Client: The target is a bacterial citrate lyase acyl carrier protein: MEIKQHALAGTLESSDVQIMIAPANNGISIDLISDVKKQFGKQIEATVRQVLAAYAIENADVQVIDKGALDLVIKARAIAVVERAIEAKDLNWEVL

The starting design is a nanobody: EVQLVESGGGLVKPGGSLRLSCAASGFTNIYGLMAWFRQAPGKEREFVSKIGYSGIASYADSVKGRFTISRDNAKNSLYLQMNSLRAEDTAVYYCARSESFWDLDNAIWGQGTLVTVSS

Folding the sequences together gives this model.
């Protein structure tokens, strides 16, 4: 699948994570911002990469702003942002 | 007021080096994407390099291995180290910064700084 549009999921509130995704053509790039980056940055990045791999996404620009989210929350926001970004414009929506 | 101010352009011989700077001020989104673009006379503006808040960077194929982008988040400054310069690198170089989303469609642009590479 491909990233078709910009998308955002999550918030900058405490215990949450904000994830932004955009189309790319040079593989997967993750701009990770976290106060716990030294301790958990590899785990956070791995969770995001696992979600991208589950959708067979090979190209994406991703920004992750972690405000102390549990791994389950990071995974949920990553799924939400990918689902929003792969959505084809041919979906049967009543309105925009 | 939101501003981007480039500096460091000049005349340099082929094979030479130059370092560009860009000072950013007035942005409320501190996590914004920053980038360098360039425009040669009579050509369209083209992407050179971009860098995220954490320092993750990407480059146009034409500059990979020769140019290095960096940013100093504490000073709100962006840099471009240009090595092994060629005549085709002659252009006005622009600093750009995203404001509301992680893209450059609605970026704020600087005034540009001229780089001339000639014998």
């Amino acid at each position: 699948m491909e990233i078709k549009q910009h998308a955002l999921a999550g918030t900058l509130e405490s215990s949450d994570v904000q994830i932004m995704i955009a189309p790319a053509n040079n593989g997967i790039s993750i701009d990770l911002i976290s106060d716990v980056k030294k301790q958990f940055g590899k785990q956070i990045e791995a969770t995001v990469r696992q979600v991208l791999a589950a959708y067979a996404i090979e190209n994406a620009d991703v920004q992750v702003i972690d405000k102390g989210a549990l791994d389950l929350v990071i995974k949920a926001r990553a799924i939400a942002v990918v689902e929003r970004a792969i959505e084809a414009k041919d979906l049967n929506w009543e309105v925009l | 007021e939101v501003q981007l101010v480039e500096s460091g352009g000049g005349l340099v011989k082929p094979g030479g080096s130059l370092r560009l700077s860009c000072a950013a001020s007035g942005f409320t989104n501190i996590y914004g994407l920053m980038a360098w673009f360039r425009q040669a006379p009579g050509k369209e503006r083209e992407f050179v390099s971009k860098i995220g808040y954490s320092g993750i960077a990407s480059y146009a194929d034409s500059v990979k291995g020769r140019f290095t982008i960096s940013r100093d988040n504490a000073k709100n400054s962006l840099y471009l180290q240009m090595n092994s310069l060629r005549a085709e690198d002659t252009a006005v170089y622009y600093c750009a910064r995203s404001e509301s989303f992680w893209d450059l469609d609605n970026a704020i642009w600087g005034q540009g700084t001229l780089v001339t590479v000639s014998s």

How does it sit?

Consultant: Its three CDR loops meet a surface made mostly of strands. Every structure and effect here is a prediction, with no binding measurement behind it. Numbering runs sequentially along each chain, and residues belong to the binder unless I assign them to the target.

In CDR1, Tyr31 rests on target Ile33 and Ile65 and hydrogen-bonds to target Lys67 and, through its backbone, target Gln63. In CDR2, Tyr53, Ser54 and Ile56 gather around target Asp31, while Lys50 forms a salt bridge with target Asp61. In CDR3, Phe101 lies against target His6 and Met20, Trp102 covers target Asp31, Asp61 and Gln63, and Asp103 bonds to target His6.

Client: The first trial pairs Ile56Thr with Phe101Trp. What happens?

Consultant: The pair is predicted to be neutral. Thr56 still packs against target Asp31 and adds hydrogen bonds to it and to the backbone of target Ile30. Trp101, however, only grazes target Met20, so a gain and a loss may cancel. The parent sequence, meaning the best design so far, stays unchanged.

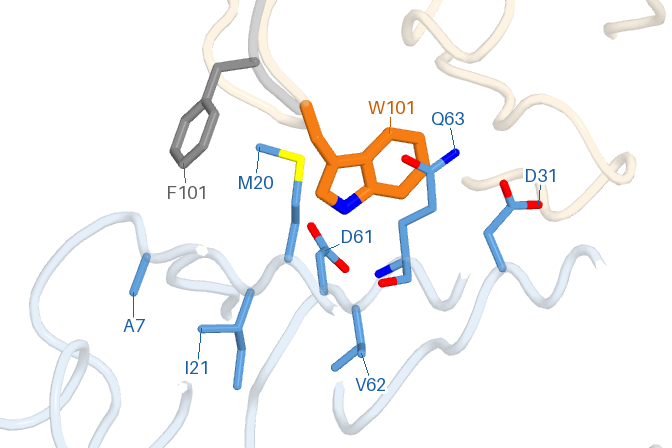
Phe101Trp near target Ala7 and Met20, with the old side chain gray, the new one orange and target residues blue. Throughout, dashed lines are the polar contacts of just the one model drawn; the text follows the consensus of the predictions, so the two can differ.

Client: What about Gly52Tyr in CDR2?

Consultant: It is computed to be unfavorable. Glycine hardly reaches target Asp31, whereas tyrosine packs there and bonds to target Asp61. But the Lys50 salt bridge disappears, as do the contacts of Tyr53 and Trp102 with target Asp31. The ring probably displaces useful neighbors.

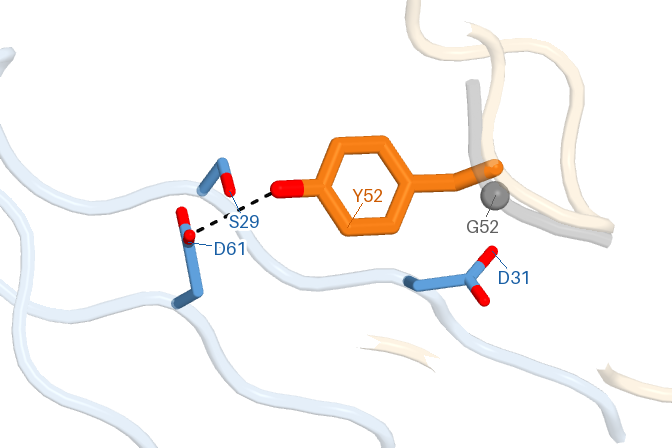
Gly52Tyr with target Ser29, Asp31 and Asp61.

Client: And Ser54Trp?

Consultant: Predicted affinity decreases sharply. Serine bonds to target Asp31 through both backbone and side chain, while the variant has no reliable placement on the target. An indole may simply be too large here.

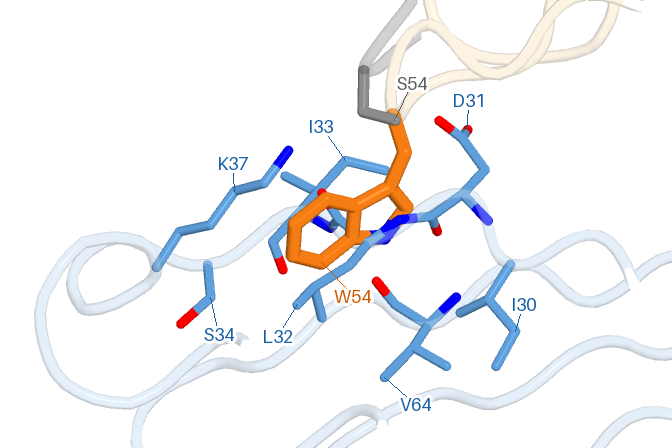
Ser54Trp overlaid on the parent pose, beside target Asp31, Leu32 and Ile33.

Client: How does Asp103Tyr fare in CDR3?

Consultant: The predicted effect is negative. Aspartate packs against target His6 and hydrogen-bonds to it, but tyrosine finds no lasting contact. A short carboxylate seems the better partner for that imidazole.

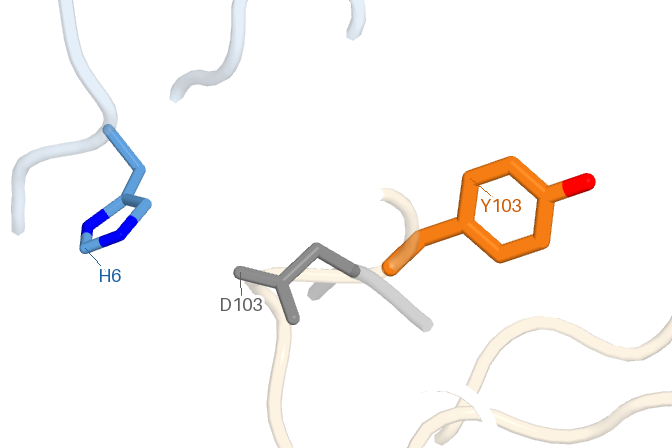
Asp103Tyr with target His6.

Client: What does Tyr31Arg do?

Consultant: It is predicted to be strongly deleterious, and no dependable pose emerges. Arginine removes the ring lying across target Ile33 and Ile65 and would bring positive charge near target Lys67. Either could explain the result.

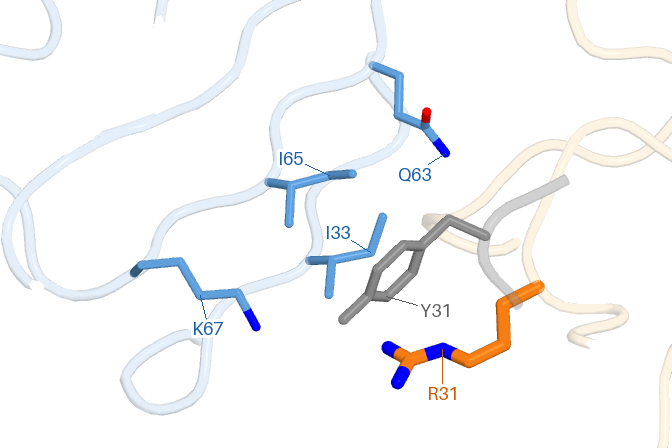
Tyr31Arg overlaid on the parent pose, with target Ile33, Ile65 and Lys67.

Client: Suppose Tyr31Trp, Ile56Tyr and Asp105Ile come together?

Consultant: They are computed to be highly unfavorable. Two contact residues grow, one facing target Ile33 and Ile65, the other target Asp31, and CDR3 loses a charge at the fringe of target His6. The variant's placement is uncertain, and no single edit can be blamed.

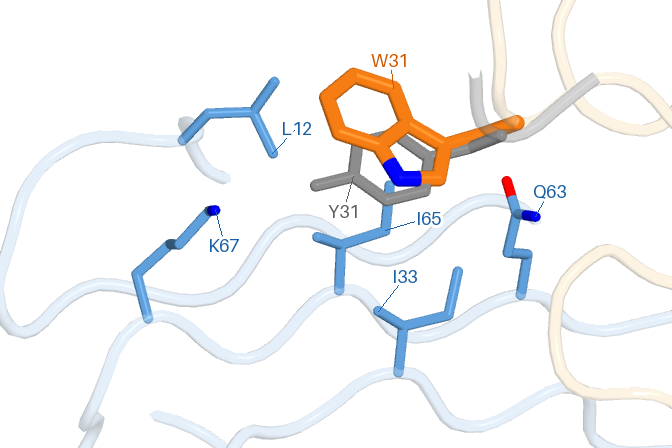
Tyr31Trp with target Leu12, Ile33, Ile65 and Lys67.

Client: What about Tyr53His?

Consultant: It is predicted to be neutral. Histidine keeps the backbone bond to target Asp31 and the packing against target Ile33, so a smaller ring appears sufficient. Ile56 gains contact with target Ser29, while Trp102 leaves target Asp31. The starting design remains the parent sequence.

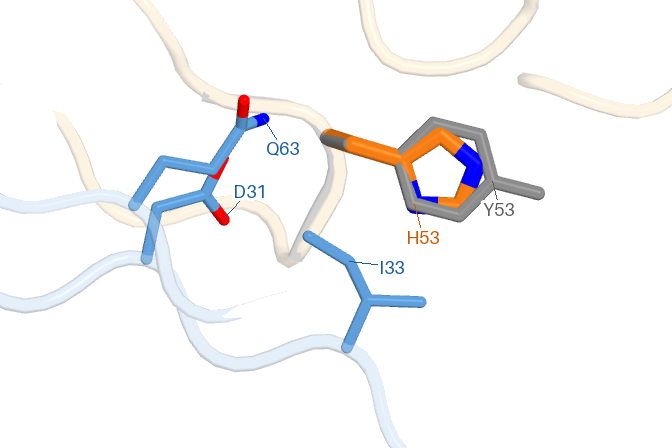
Tyr53His with target Asp31, Ile33 and Gln63.

Client: And Ser54Tyr?

Consultant: The predicted effect is strongly negative. Serine's two bonds to target Asp31 give way to a complex that cannot be placed with confidence. Tyrosine also has a hydroxyl, but holds it much farther out, which suggests that size matters here.

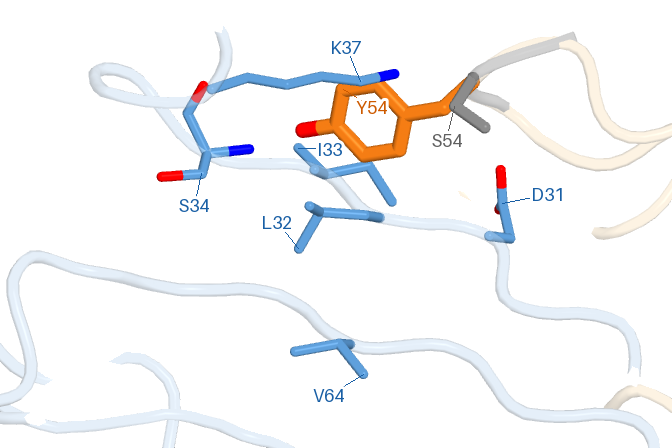
Ser54Tyr overlaid on the parent pose, near target Asp31, Leu32 and Lys37.

Client: What comes of Ile56Thr with Ser100Asn?

Consultant: Predicted affinity increases, and both edits enter the parent sequence. Where isoleucine only packs against target Asp31, threonine also bonds to it through backbone and side chain, rests on target Ile30 and bonds to that residue's backbone. Threonine keeps a branched shape while offering a hydroxyl to the strand. Ser54 gains a bond to the backbone of target Leu32, and Trp102 reaches target Val62.

In CDR3, Ser100 has no stable contact and Asn100 only brushes target Met20. The contacts point toward Thr56, but neither edit is tested alone.

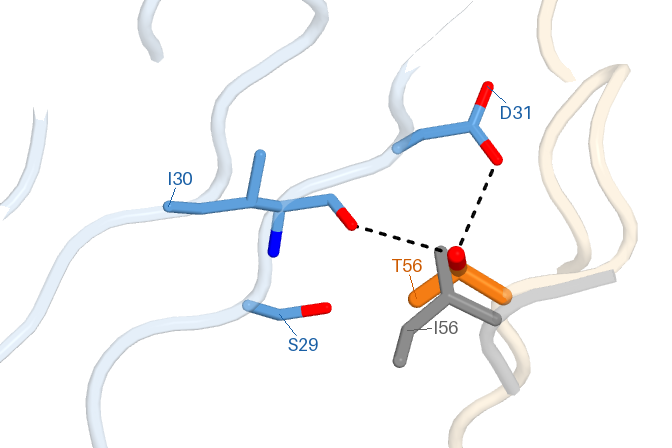
Ile56Thr with target Ser29, Ile30 and Asp31.

Client: How about Ser58Asn, Phe101Trp and Trp102Tyr together?

Consultant: The combination is computed to be favorable, and all three are carried forward. In CDR2, Asn58 bonds to target Ser29, where the shorter serine has no steady partner. Phe101 by now only skims target Met20, whereas Trp101 spreads over target His6, Ala7 and Leu8 and bonds to that histidine. Tyr102 keeps tryptophan's packing against target Met20, Asp31, Asp61, Val62 and Gln63. Tyr31 loses its bond to target Lys67. The added contacts plausibly outweigh that loss, though the credit cannot be divided.

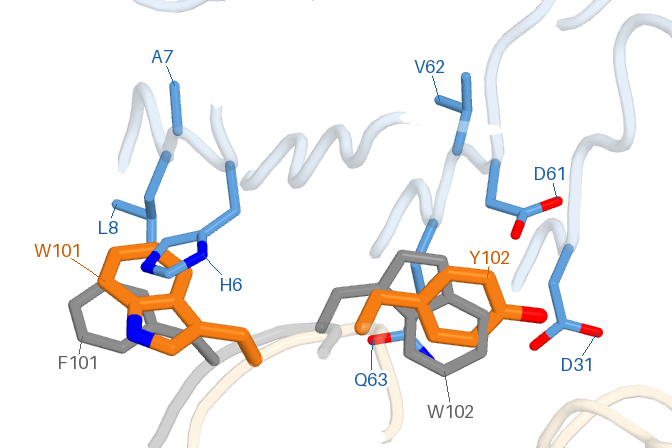
Trp102Tyr and Phe101Trp with target His6, Ala7, Leu8, Asp61 and Gln63.

Client: What does Tyr53His do in this parent sequence?

Consultant: Here it is predicted to be beneficial, and it is kept. Both rings pack against target Ile33, with the same backbone bond to target Asp31. Tyr31 regains its bond to target Lys67, while Thr56 loses its backbone bond to target Asp31 and Trp101 its bond to target His6. These exchanges do not clearly explain the gain, but the earlier neutral result suggests that the surrounding sequence matters.

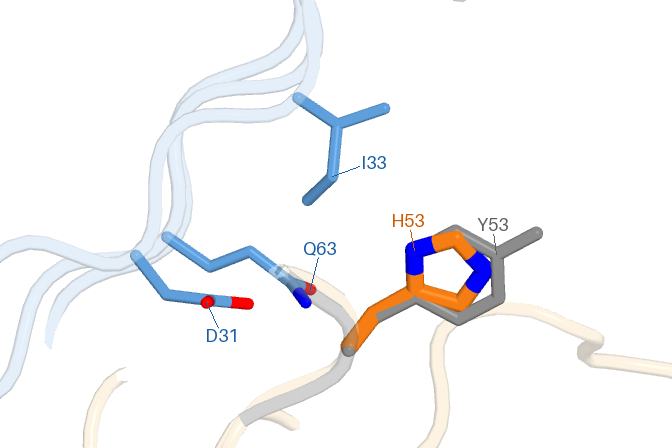
Tyr53His beside target Asp31, Ile33 and Gln63.

Client: And Tyr31Gly, Ser54Leu and Tyr102Glu?

Consultant: Predicted affinity decreases greatly, with no trustworthy pose. Glycine removes the ring over target Ile33 and Ile65, leucine lacks serine's hydroxyl, and glutamate puts an acid where tyrosine meets target Asp31 and Asp61. Any of these could contribute.

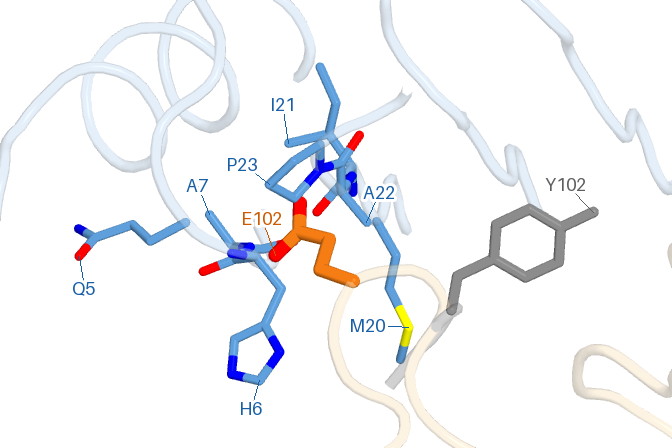
Tyr102Glu overlaid on the parent pose, with target His6, Met20 and Ala22.

Client: What about Trp101Glu alone?

Consultant: It is computed to be very unfavorable. Glutamate touches target His6 and bonds to it, but gives up tryptophan's packing against target Ala7 and Leu8. The binder shifts, and Tyr102 loses target Asp31. Broad ring contact appears to matter more here than one hydrogen bond.

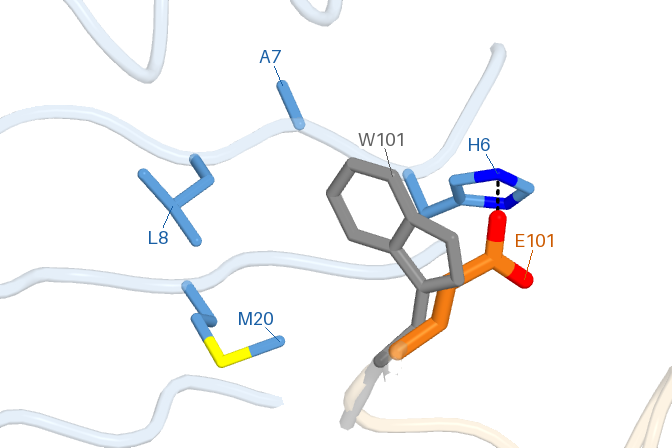
Trp101Glu with target His6, Ala7, Leu8 and Met20.

Client: How do His53Gln, Asn58His and Asp103Thr fare?

Consultant: Their predicted effect is strongly negative. They replace the ring against target Ile33, the amide bonded to target Ser29 and the carboxylate bonded to target His6. With no credible pose for the variant, I cannot say which change matters most.

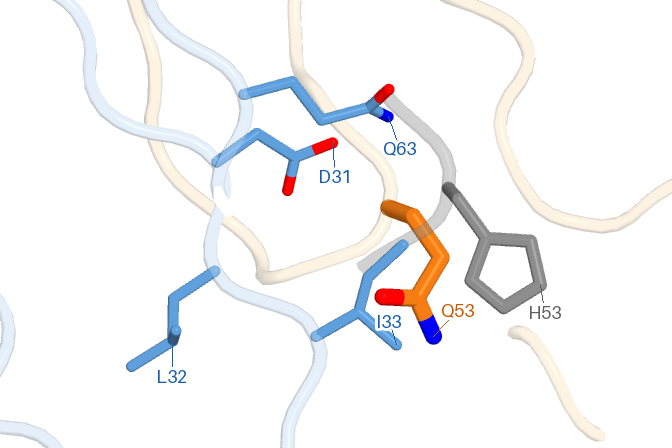
His53Gln with target Asp31, Leu32, Ile33 and Gln63.

Client: What happens with Ser54Gln, Thr56Ser and Tyr102Phe?

Consultant: They are predicted to be highly deleterious. Gln54 keeps the backbone bond to target Asp31 and lies against target Leu32 and Ile33, but loses serine's side-chain bonds. Ser56 still bonds to target Asp31 yet lets go of target Ile30, and Asn58 loses target Ser29. Phe102 retains tyrosine's packing partners, so the thinner CDR2 network is the likelier cause, although nothing isolates it.

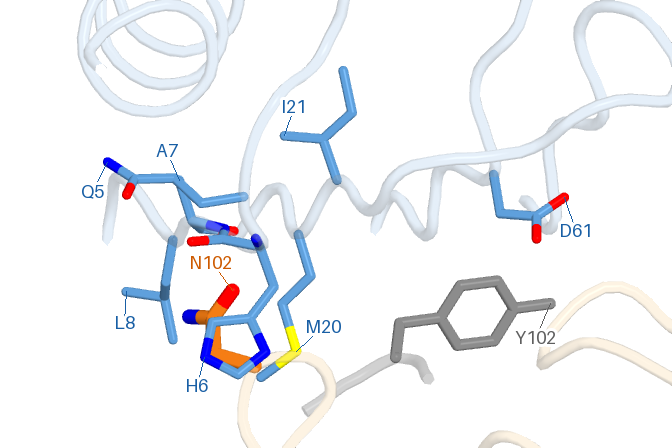
Tyr102Asn overlaid on the parent pose, with target His6, Met20 and Asp61.

Client: That is one combination at those positions. What about Ser54Arg with Tyr102Asn, the trial that comes just before it?

Consultant: Predicted affinity decreases steeply against the same parent sequence, and the binder has no convincing placement. Arginine might seem to suit target Asp31, but it is probably too long to reproduce serine's close bonds there and at target Leu32. Asparagine, meanwhile, offers much less surface than tyrosine to the patch around target Met20 and Val62. The two effects cannot be separated.

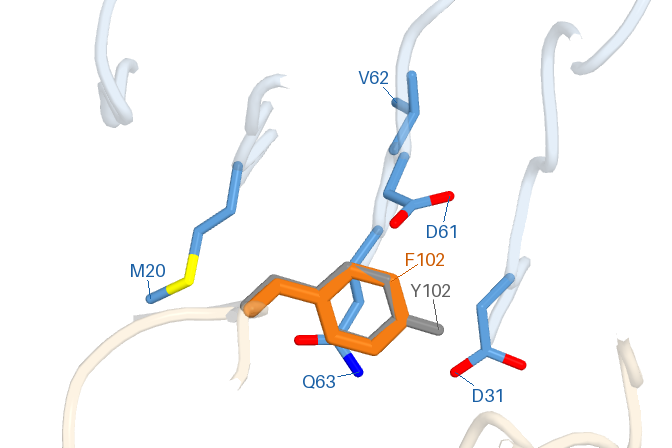
Tyr102Phe with target Met20, Asp31, Asp61, Val62 and Gln63.

Client: And His53Ile with Thr56Tyr?

Consultant: The pair is computed to be strongly unfavorable, leaving the pose unresolved. Isoleucine replaces the flat ring against target Ile33, and tyrosine is probably too bulky to mimic threonine's bonds to target Ile30 and Asp31. Either or both may be responsible.

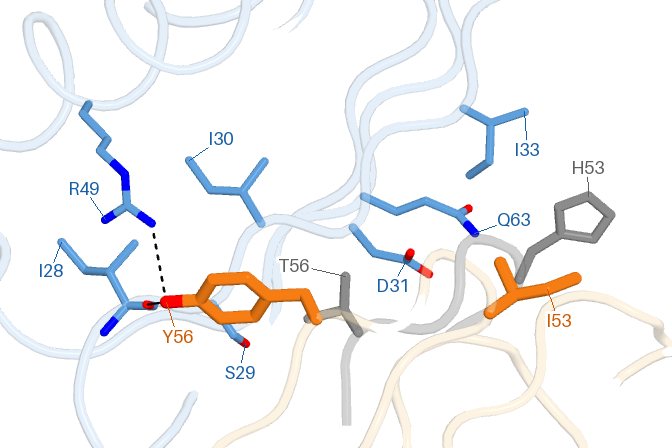
Thr56Tyr and His53Ile with target Ser29, Ile30, Asp31 and Ile33.

Client: Which design is best overall?

Consultant: The one carrying Tyr53His, Ile56Thr, Ser58Asn, Ser100Asn, Phe101Trp and Trp102Tyr. It is predicted to be far better than the start, with a confidently modelled interface: EVQLVESGGGLVKPGGSLRLSCAASGFTNIYGLMAWFRQAPGKEREFVSKIGHSGTANYADSVKGRFTISRDNAKNSLYLQMNSLRAEDTAVYYCARSENWYDLDNAIWGQGTLVTVSS

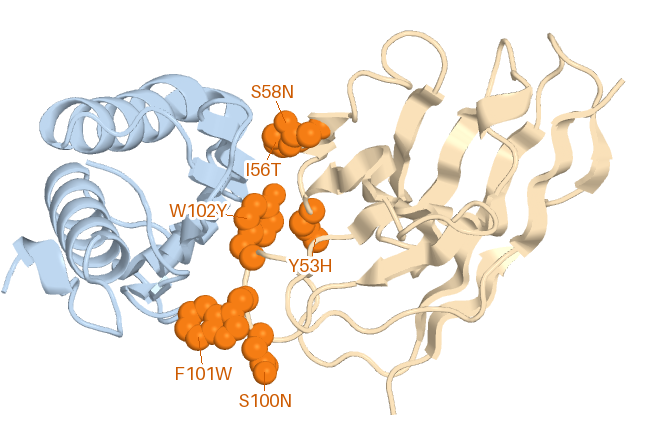
The final complex, target pale blue and binder pale orange, with side chains that differ from the start as orange spheres.

Client: So what does this target want from a binder?

Consultant: The predictions favor compact polar side chains along the target strand from Ser29 to Ile33, supplied by the binder's Ser54, Thr56 and Asn58. They favor rings around that network: Tyr31 over target Ile33 and Ile65, His53 against target Ile33, Trp101 across target His6 to Leu8, and Tyr102 on the patch around target Met20 and Val62. They also retain Lys50 opposite target Asp61 and Asp103 beside target His6.

They argue against bulk at binder positions 52 and 54, a charged residue in place of the ring at 31 or 101, and tyrosine at 103. Large rings at 56 and nonaromatic residues at 53 or 102 also look risky, though that evidence comes only from combined edits.